Biochemist: This site on Micromonospora phosphopantetheine adenylyltransferase mixes acidic side chains, arginines, leucines and exposed loop backbone. How does an antibody Fv satisfy such different groups at once?

The target: MVPVHGSLAVYPGTFDPFTPGHRDLVARARVMFDQIIVLLAVNADKRPTAEATARAVHVRDAMPAAWGNVEVDTWTGLTTAYCLRRGATVIVRGLRTAADLRHEYQLAAMNEQLGIQTVWLPSRPQLAATSSTVARAYRSAQSAR

The starting Fv: VH: QVQLQESGPGLVKPSETLSLTCTVSGFSASKVAVHWVRQAPGKGLEWLGVILKNGVTYYNTPFTSRLTISVDTSKNQFSLKLSSVTAADTAVYYCARFKGTRLDHWGQGTLVTVSS VL: EIVLTQSPDFQSVTPKEKVTITCRASQSVSRSLHWYQQKPDQSPKLLIKHATKLESGIPSRFSGSGSGTDFTLTINSLEAEDAATYYCQQGYEVHATFGQGTKLEIK

This is the structural model for those sequences.
């Protein structure tokens, strides 16, 4: 595997709201890349720039200041256009379900034509699922012992 | 042991093409982006361009018609060619490794003088 | 194009003094602002990354602050070897730009 050092990566999403699952994904991704940009997708139909700015401030505040290689930005348009503008060669995506995978494959294939790689990180069950789901999985593993 | 080393002719005649090589060691040229930066005597740093890990190049606007940056991964080398040079192109030329958004390792630089 | 303007262009300084250099960006560069030190007849050396974080091996008398458009490099107690030219660089766009430089000389 090519070392990921020297790479600028983009983690796009709406982040409305920015959840503990999103924060966990950033925590894992930031140790894989030299810098990661949490990119808030802003719909062109949305009215106030102030709302996008306020949301970006909230997302930044939800992450430790000690994460010096994490940046928050906003963007209207295609994530790949942002990547080309910034010189980013990697997009980080979360995977929550197997159902997401077909769509993710199609996106990644298109991105590869632009020289942009996709890295997927699965969501952790305790942050993405209900506590009862996590509790059942834990009890099942203990019973099998 | 990351190292970058620029090399090329020290003297180039006006109207000719300046050709430089940046040899990297301690890692593969296929795995890094490299920027080229120059510095005229007594002047500041001037960004020339970059070749990204995926082979895409970006050039500073004044140089778009004269500058070519390339990579030969089999030789672990980056190259710069600047055509139609004049005395204004006299400078120390640097290659530098791109890390995230910063330039963390620089070569020693090579002086190119454009003179008849 | 993102223009970086440093101040001052030149400063004559005495050892042990606190020195402050500023860099102002023509538009926000977030925290993608880096500082370099260039001693006479040497290549630039990365000093501060991400506006505020010291590069490994850089003395703690150096610090950086700021975000957005206004950035500061501080040398808390100047030493003679700190006589150099200092540059800021934005990495917010792939088309990197540098400040014009700030030269520090010892009195």
């Amino acid at each position: 595997m090519v070392p990921v050092h020297g790479s600028l990566a983009v983690y796009p999403g709406t982040f409305d709201p920015f959840t503990p699952g999103h924060r966990d994904l950033v925590a894992r991704a930031r140790v894989m890349f030299d810098q990661i940009i949490v990119l808030l997708a802003v719909n062109a139909d949305k009215r106030p720039t102030a709302e996008a700015t306020a949301r970006a401030v909230h997302v930044r505040d939800a992450m430790p200041a000690a994460w010096g290689n994490v940046e928050v930005d906003t963007w209207t348009g295609l994530t790949t256009a942002y990547c080309l503008r910034r010189g980013a060669t990697v997009i980080v995506r979360g995977l929550r379900t197997a159902a997401d995978l077909r769509h993710e494959y199609q996106l990644a294939a298109m991105n590869e034509q632009l020289g942009i790689q996709t890295v997927w990180l699965p969501s952790r069950p305790q942050l993405a699922a209900t506590s009862s789901t996590v509790a059942r999985a834990y009890r099942s593993a203990q019973s099998a012992r | 042991q990351v190292q970058l080393q620029e090399s090329g002719p020290g003297l180039v005649k006006p109207s000719e093409t300046l050709s430089l090589t940046c040899t990297v060691s301690g890692f593969s040229a296929s795995k890094v982006a490299v920027h080229w930066v120059r510095q005229a005597p007594g002047k500041g740093l001037e960004w020339l361009g970059v070749i990204l890990k995926n082979g895409v190049t970006y050039y500073n606007t004044p140089f778009t018609s004269r500058l070519t940056i390339s990579v030969d991964t089999s030789k672990n080398q980056f190259s710069l060619k600047l055509s139609s040079v004049t005395a204004a192109d006299t400078a120390v030329y640097y290659c530098a490794r791109f890390k995230g958004t910063r330039l963390d390792h620089w070569g020693q630089g090579t002086l190119v003088t454009v003179s008849s | 194009e993102i223009v970086l303007t440093q101040s001052p262009d030149f400063q004559s300084v005495t050892p042990k003094e606190k020195v402050t250099i500023t860099c102002r960006a023509s538009q926000s560069v977030s925290r993608s602002l880096h500082w370099y030190q260039q001693k006479p007849d040497q290549s630039p050396k990365l000093l501060i990354k991400h506006a505020t974080k010291l590069e490994s091996g850089i003395p703690s008398r150096f610090s950086g602050s700021g975000s957005g458009t206004d950035f500061t490099l501080t040398i808390n107690s100047l030493e003679a070897e700190d006589a150099a030219t200092y540059y800021c660089q934005q990495g917010y766009e792939v088309h990197a730009t540098f400040g014009q430089g700030t030269k520090l000389e010892i009195k």

Structural biologist: None of these binders has been made or assayed; structures and outcomes alike are computed. H: and L: mark the binder's heavy and light chains, target residues have no prefix, and numbering is sequential along each chain. Each variant is built on and compared with the best design so far, the reference.

Biochemist: Does H:G100D/L:E93K improve binding?

Structural biologist: No, predicted binding is worse. In CDR-H3, H:G100 grazes L8, D34 and Q35, while L:E93 in CDR-L3 forms a salt bridge with R85. The variant has no reliable pose. Both swaps could bring like charges together, but their effects cannot be separated.

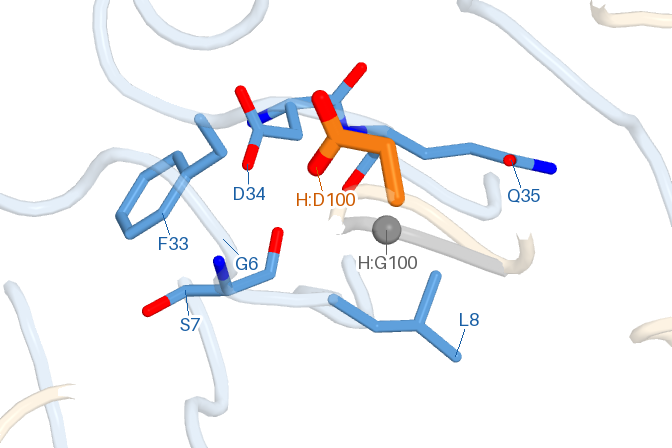
H:G100D overlaid on the reference pose near L8, D34 and Q35, with the old residue gray, the new orange and the target blue. The close-ups each come from a single predicted structure, whose polar contacts are dashed; only those that persist from model to model count as bonds in the text.

Biochemist: How would you describe the impact of L:Y92E?

Structural biologist: Negative, the predictions say. This CDR-L3 tyrosine hydrogen-bonds to D73, rests against D73 and R86, and bonds to R86 through its backbone. With glutamate, the binder's placement is uncertain. Plausibly the ring is missed and D73 repels the new charge.

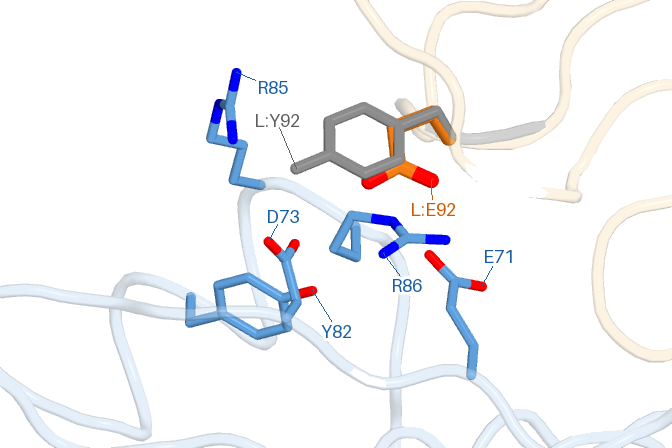
L:Y92E overlaid on the reference pose beside D73, R85 and R86.

Biochemist: What does H:T101H do to the strength of the complex?

Structural biologist: Weakens it, as modelled. The CDR-H3 threonine lies against L8 and hydrogen-bonds to Q35. A ring may fit poorly there, but there is no trustworthy pose to confirm that.

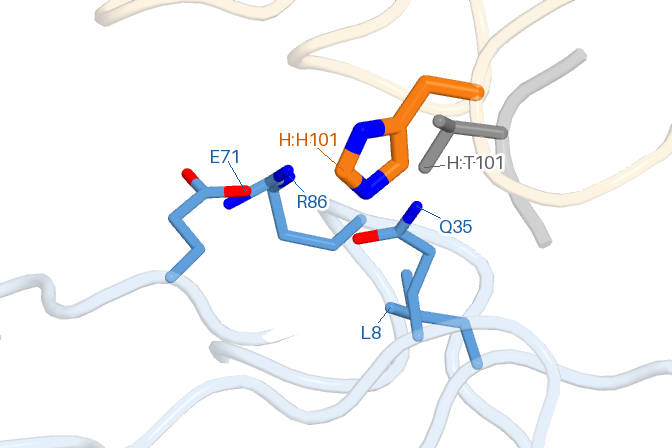
H:T101H near L8, Q35, E71 and R86.

Biochemist: Up, down or flat: how does H:K53N affect binding?

Structural biologist: Up, by a large predicted margin. The CDR-H2 lysine hydrogen-bonds to S7; asparagine reaches both S7 and T89. A short, neutral amide seems to suit these hydroxyls, even though packing elsewhere against G115, E71 and G68 is lost. This becomes the reference.

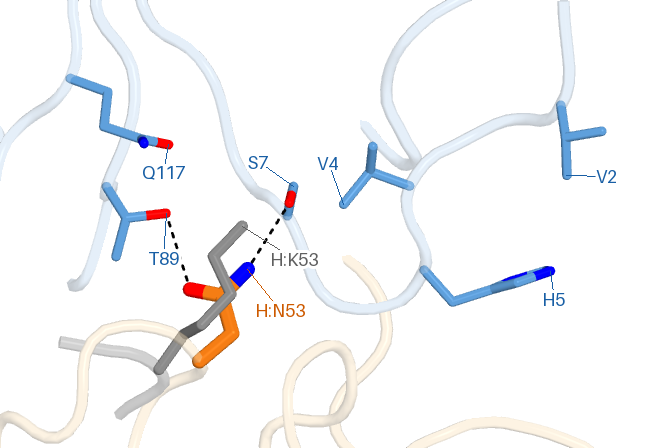
H:K53N among target residues including S7 and T89.

Biochemist: Is the binder improved by H:G100V?

Structural biologist: It appears not; computed binding worsens. Valine presses against G6, S7, L8, D34 and Q35, where glycine makes little contact. But H:N53 loses its bonds to S7 and T89, and H:L52 comes off T89, suggesting that bulk here displaces CDR-H2.

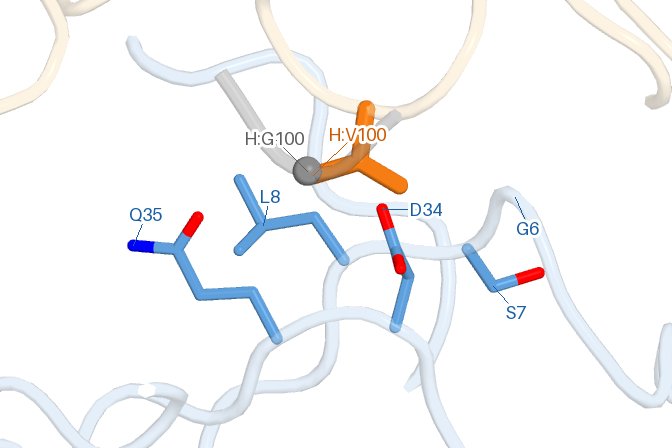
H:G100V with G6, S7, L8, D34 and Q35.

Biochemist: With H:N53 in place, does L:Y92E leave binding intact?

Structural biologist: No, it severely impairs predicted binding. Tyrosine's contacts with D73 and R86 again give way to an unsettled pose, so the CDR-H2 swap apparently cannot compensate.

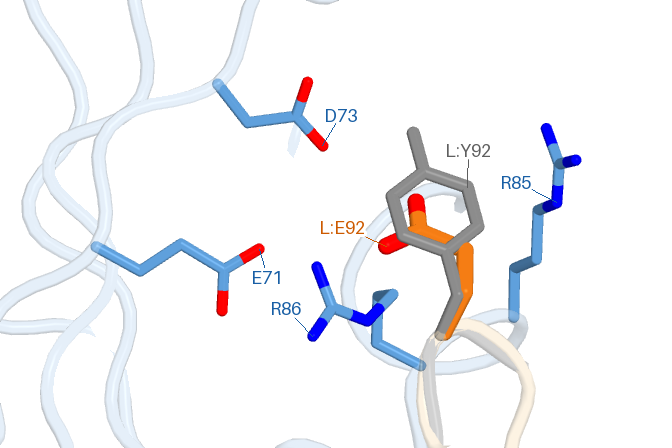
L:Y92E overlaid on the reference pose near E71, D73 and R86.

Biochemist: Does H:K99R improve binding?

Structural biologist: No, it's predicted to be roughly neutral. Either CDR-H3 side chain sits against D34 and forms a salt bridge with it, so the charge is probably what matters. H:N53 loses its bond to S7, and the reference keeps lysine.

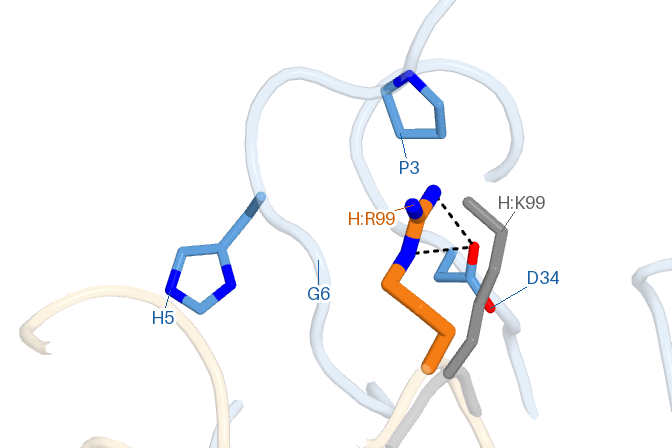
H:K99R near G6 and D34.

Biochemist: What is the impact of H:N54L/H:Y58L?

Structural biologist: Negative, going by the predictions. In CDR-H2, H:N54 touches T89 and hydrogen-bonds to the G115 backbone, while H:Y58 bonds to the L84 backbone. Leucine side chains cannot make those bonds: H:L54 lies against G115 and Q117, and H:L58 only brushes L84. Bonds from H:N53 to S7 and from L:S32 to E71 and R86 also vanish. Neither swap can be blamed alone.

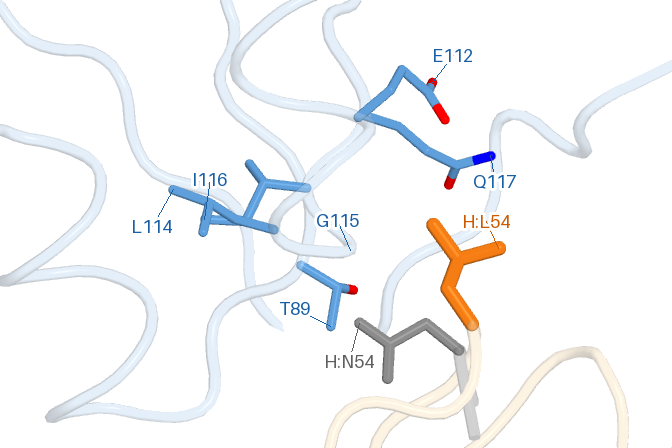
H:N54L beside T89, G115 and Q117.

Biochemist: What does H:Y58W do to the complex?

Structural biologist: It is expected to weaken it. Tryptophan leans on L84 but lacks tyrosine's hydrogen bond to that backbone, which suggests the hydroxyl is worth more than a larger ring.

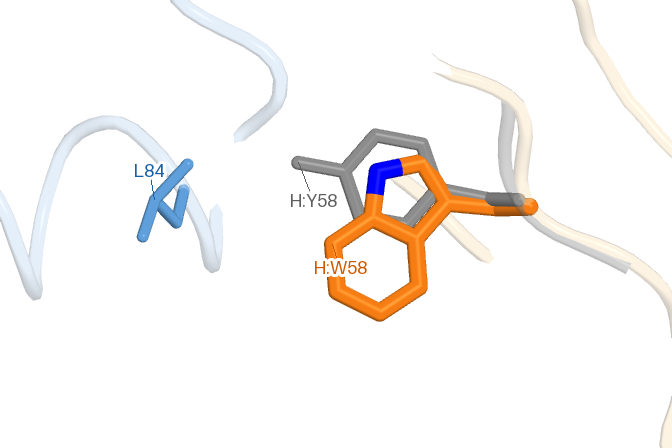
H:Y58W beside the target's L84.

Biochemist: Up, down or flat for L:Y92L?

Structural biologist: Down, steeply, in the prediction. Leucine offers neither the hydroxyl for D73 nor the ring against R86, and no dependable pose emerges. Since it is uncharged, repulsion alone seems insufficient to explain this position's sensitivity.

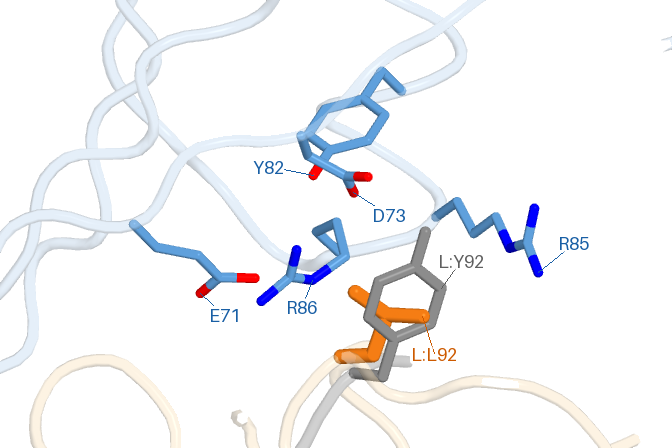
L:Y92L overlaid on the reference pose near D73, Y82 and R86.

Biochemist: Is the binder improved by H:N53S/L:Y92H?

Structural biologist: It appears not; modelled binding is far worse. Serine gives up the bonds to S7 and T89, scarcely reaching the latter. Histidine keeps the R86 contacts but loses D73, while L:G91 gains a backbone bond to R86. Either swap, or both, could drive the decline.

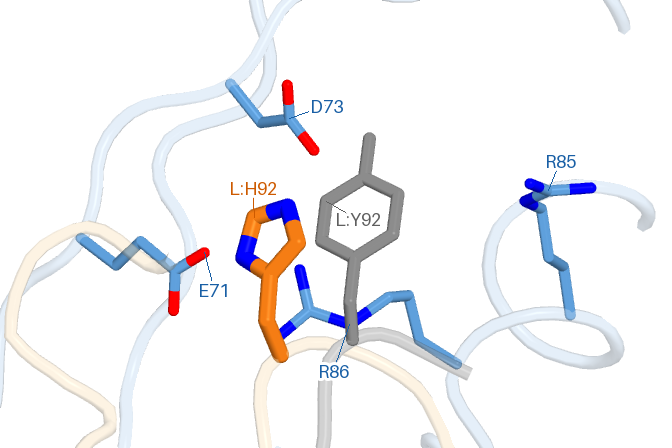
L:Y92H with E71, D73, R85 and R86.

Biochemist: Does H:V56L/L:S30N leave binding intact?

Structural biologist: Yes, and it improves predicted binding. In CDR-L1, serine only skims E71 and V72, whereas asparagine nestles against E71 and hydrogen-bonds to it. In CDR-H2, valine has no lasting contact, and leucine just reaches L84 and L114. The new bond may explain the gain, but neither swap is isolated. Both enter the reference.

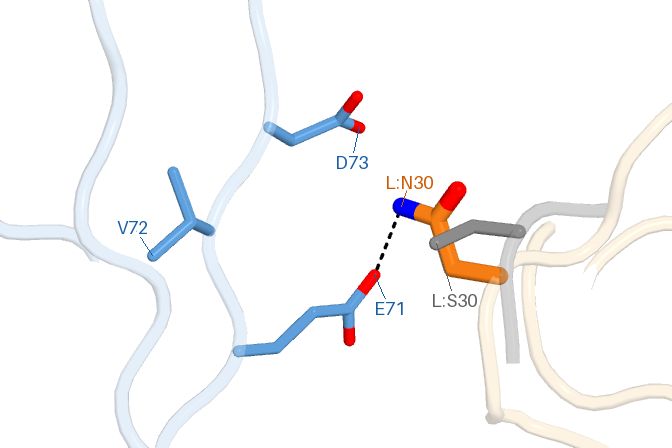
L:S30N alongside E71, V72 and D73.

Biochemist: Does H:F98R improve binding?

Structural biologist: Yes, as computed. The CDR-H3 phenylalanine makes no consistent target contact, while arginine hydrogen-bonds to the G87 backbone, presumably because its long side chain brings a donor to the carbonyl. H:T101 also gains packing and a backbone bond with Q35, and H:N53 settles against T89. The swap is carried forward.

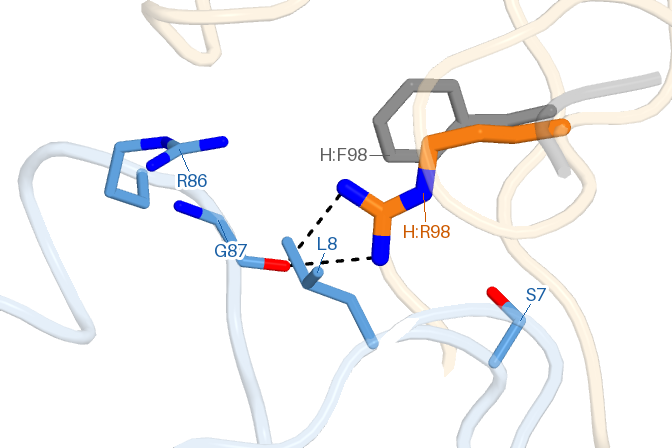
H:F98R near S7, L8, R86 and G87.

Biochemist: How would you describe the impact of H:N53H/H:T101Q?

Structural biologist: Negative, by prediction. Histidine preserves the T89 contacts, and glutamine keeps those with L8 and Q35 while adding bonds to E71 and R86, so the local contacts don't explain it. Losses elsewhere might: H:N54 stops packing against T89 and G115, and L:N30 loses a bond to the V72 backbone.

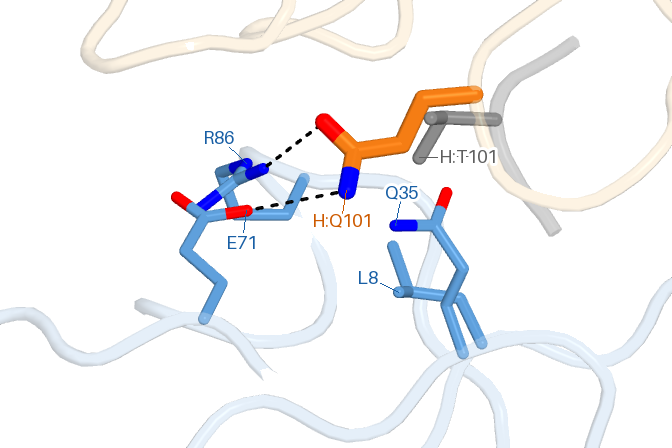
H:T101Q with L8, Q35, E71 and R86.

Biochemist: Which design ranks highest overall?

Structural biologist: The one carrying H:K53N/H:V56L/H:F98R/L:S30N. It is predicted to bind far better than the start, with a confidently modelled interface.

Its sequence: VH: QVQLQESGPGLVKPSETLSLTCTVSGFSASKVAVHWVRQAPGKGLEWLGVILNNGLTYYNTPFTSRLTISVDTSKNQFSLKLSSVTAADTAVYYCARRKGTRLDHWGQGTLVTVSS VL: EIVLTQSPDFQSVTPKEKVTITCRASQSVNRSLHWYQQKPDQSPKLLIKHATKLESGIPSRFSGSGSGTDFTLTINSLEAEDAATYYCQQGYEVHATFGQGTKLEIK

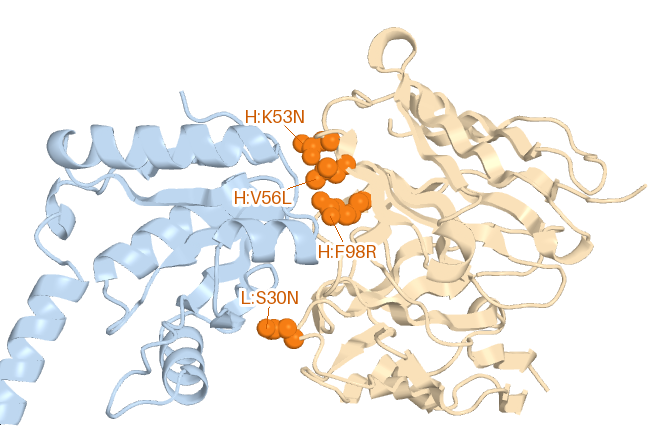
The whole final complex, with the target pale blue, the binder pale orange and side chains differing from the start as orange spheres.

Biochemist: So what does this target want from a binder?

Structural biologist: The predictions favor hydrogen-bond donors aimed at its exposed backbone: H:N54 at G115, H:Y58 at L84, H:R98 at G87 and L:N30 at V72, the last supported only together with H:L56. They favor a compact amide at H:53 beside T89 and, most clearly, tyrosine at L:92 spanning D73 and R86. Charges are best kept complementary, with lysine or arginine at H:99 facing D34 and, less certainly, glutamate at L:93 facing R85.

Near L8 and Q35, they prefer the small H:G100 and H:T101. They disfavor extra bulk there, like charges placed together, and trading hydrogen bonds for hydrophobic contact. Added contacts at one position may not pay if other loops lose theirs.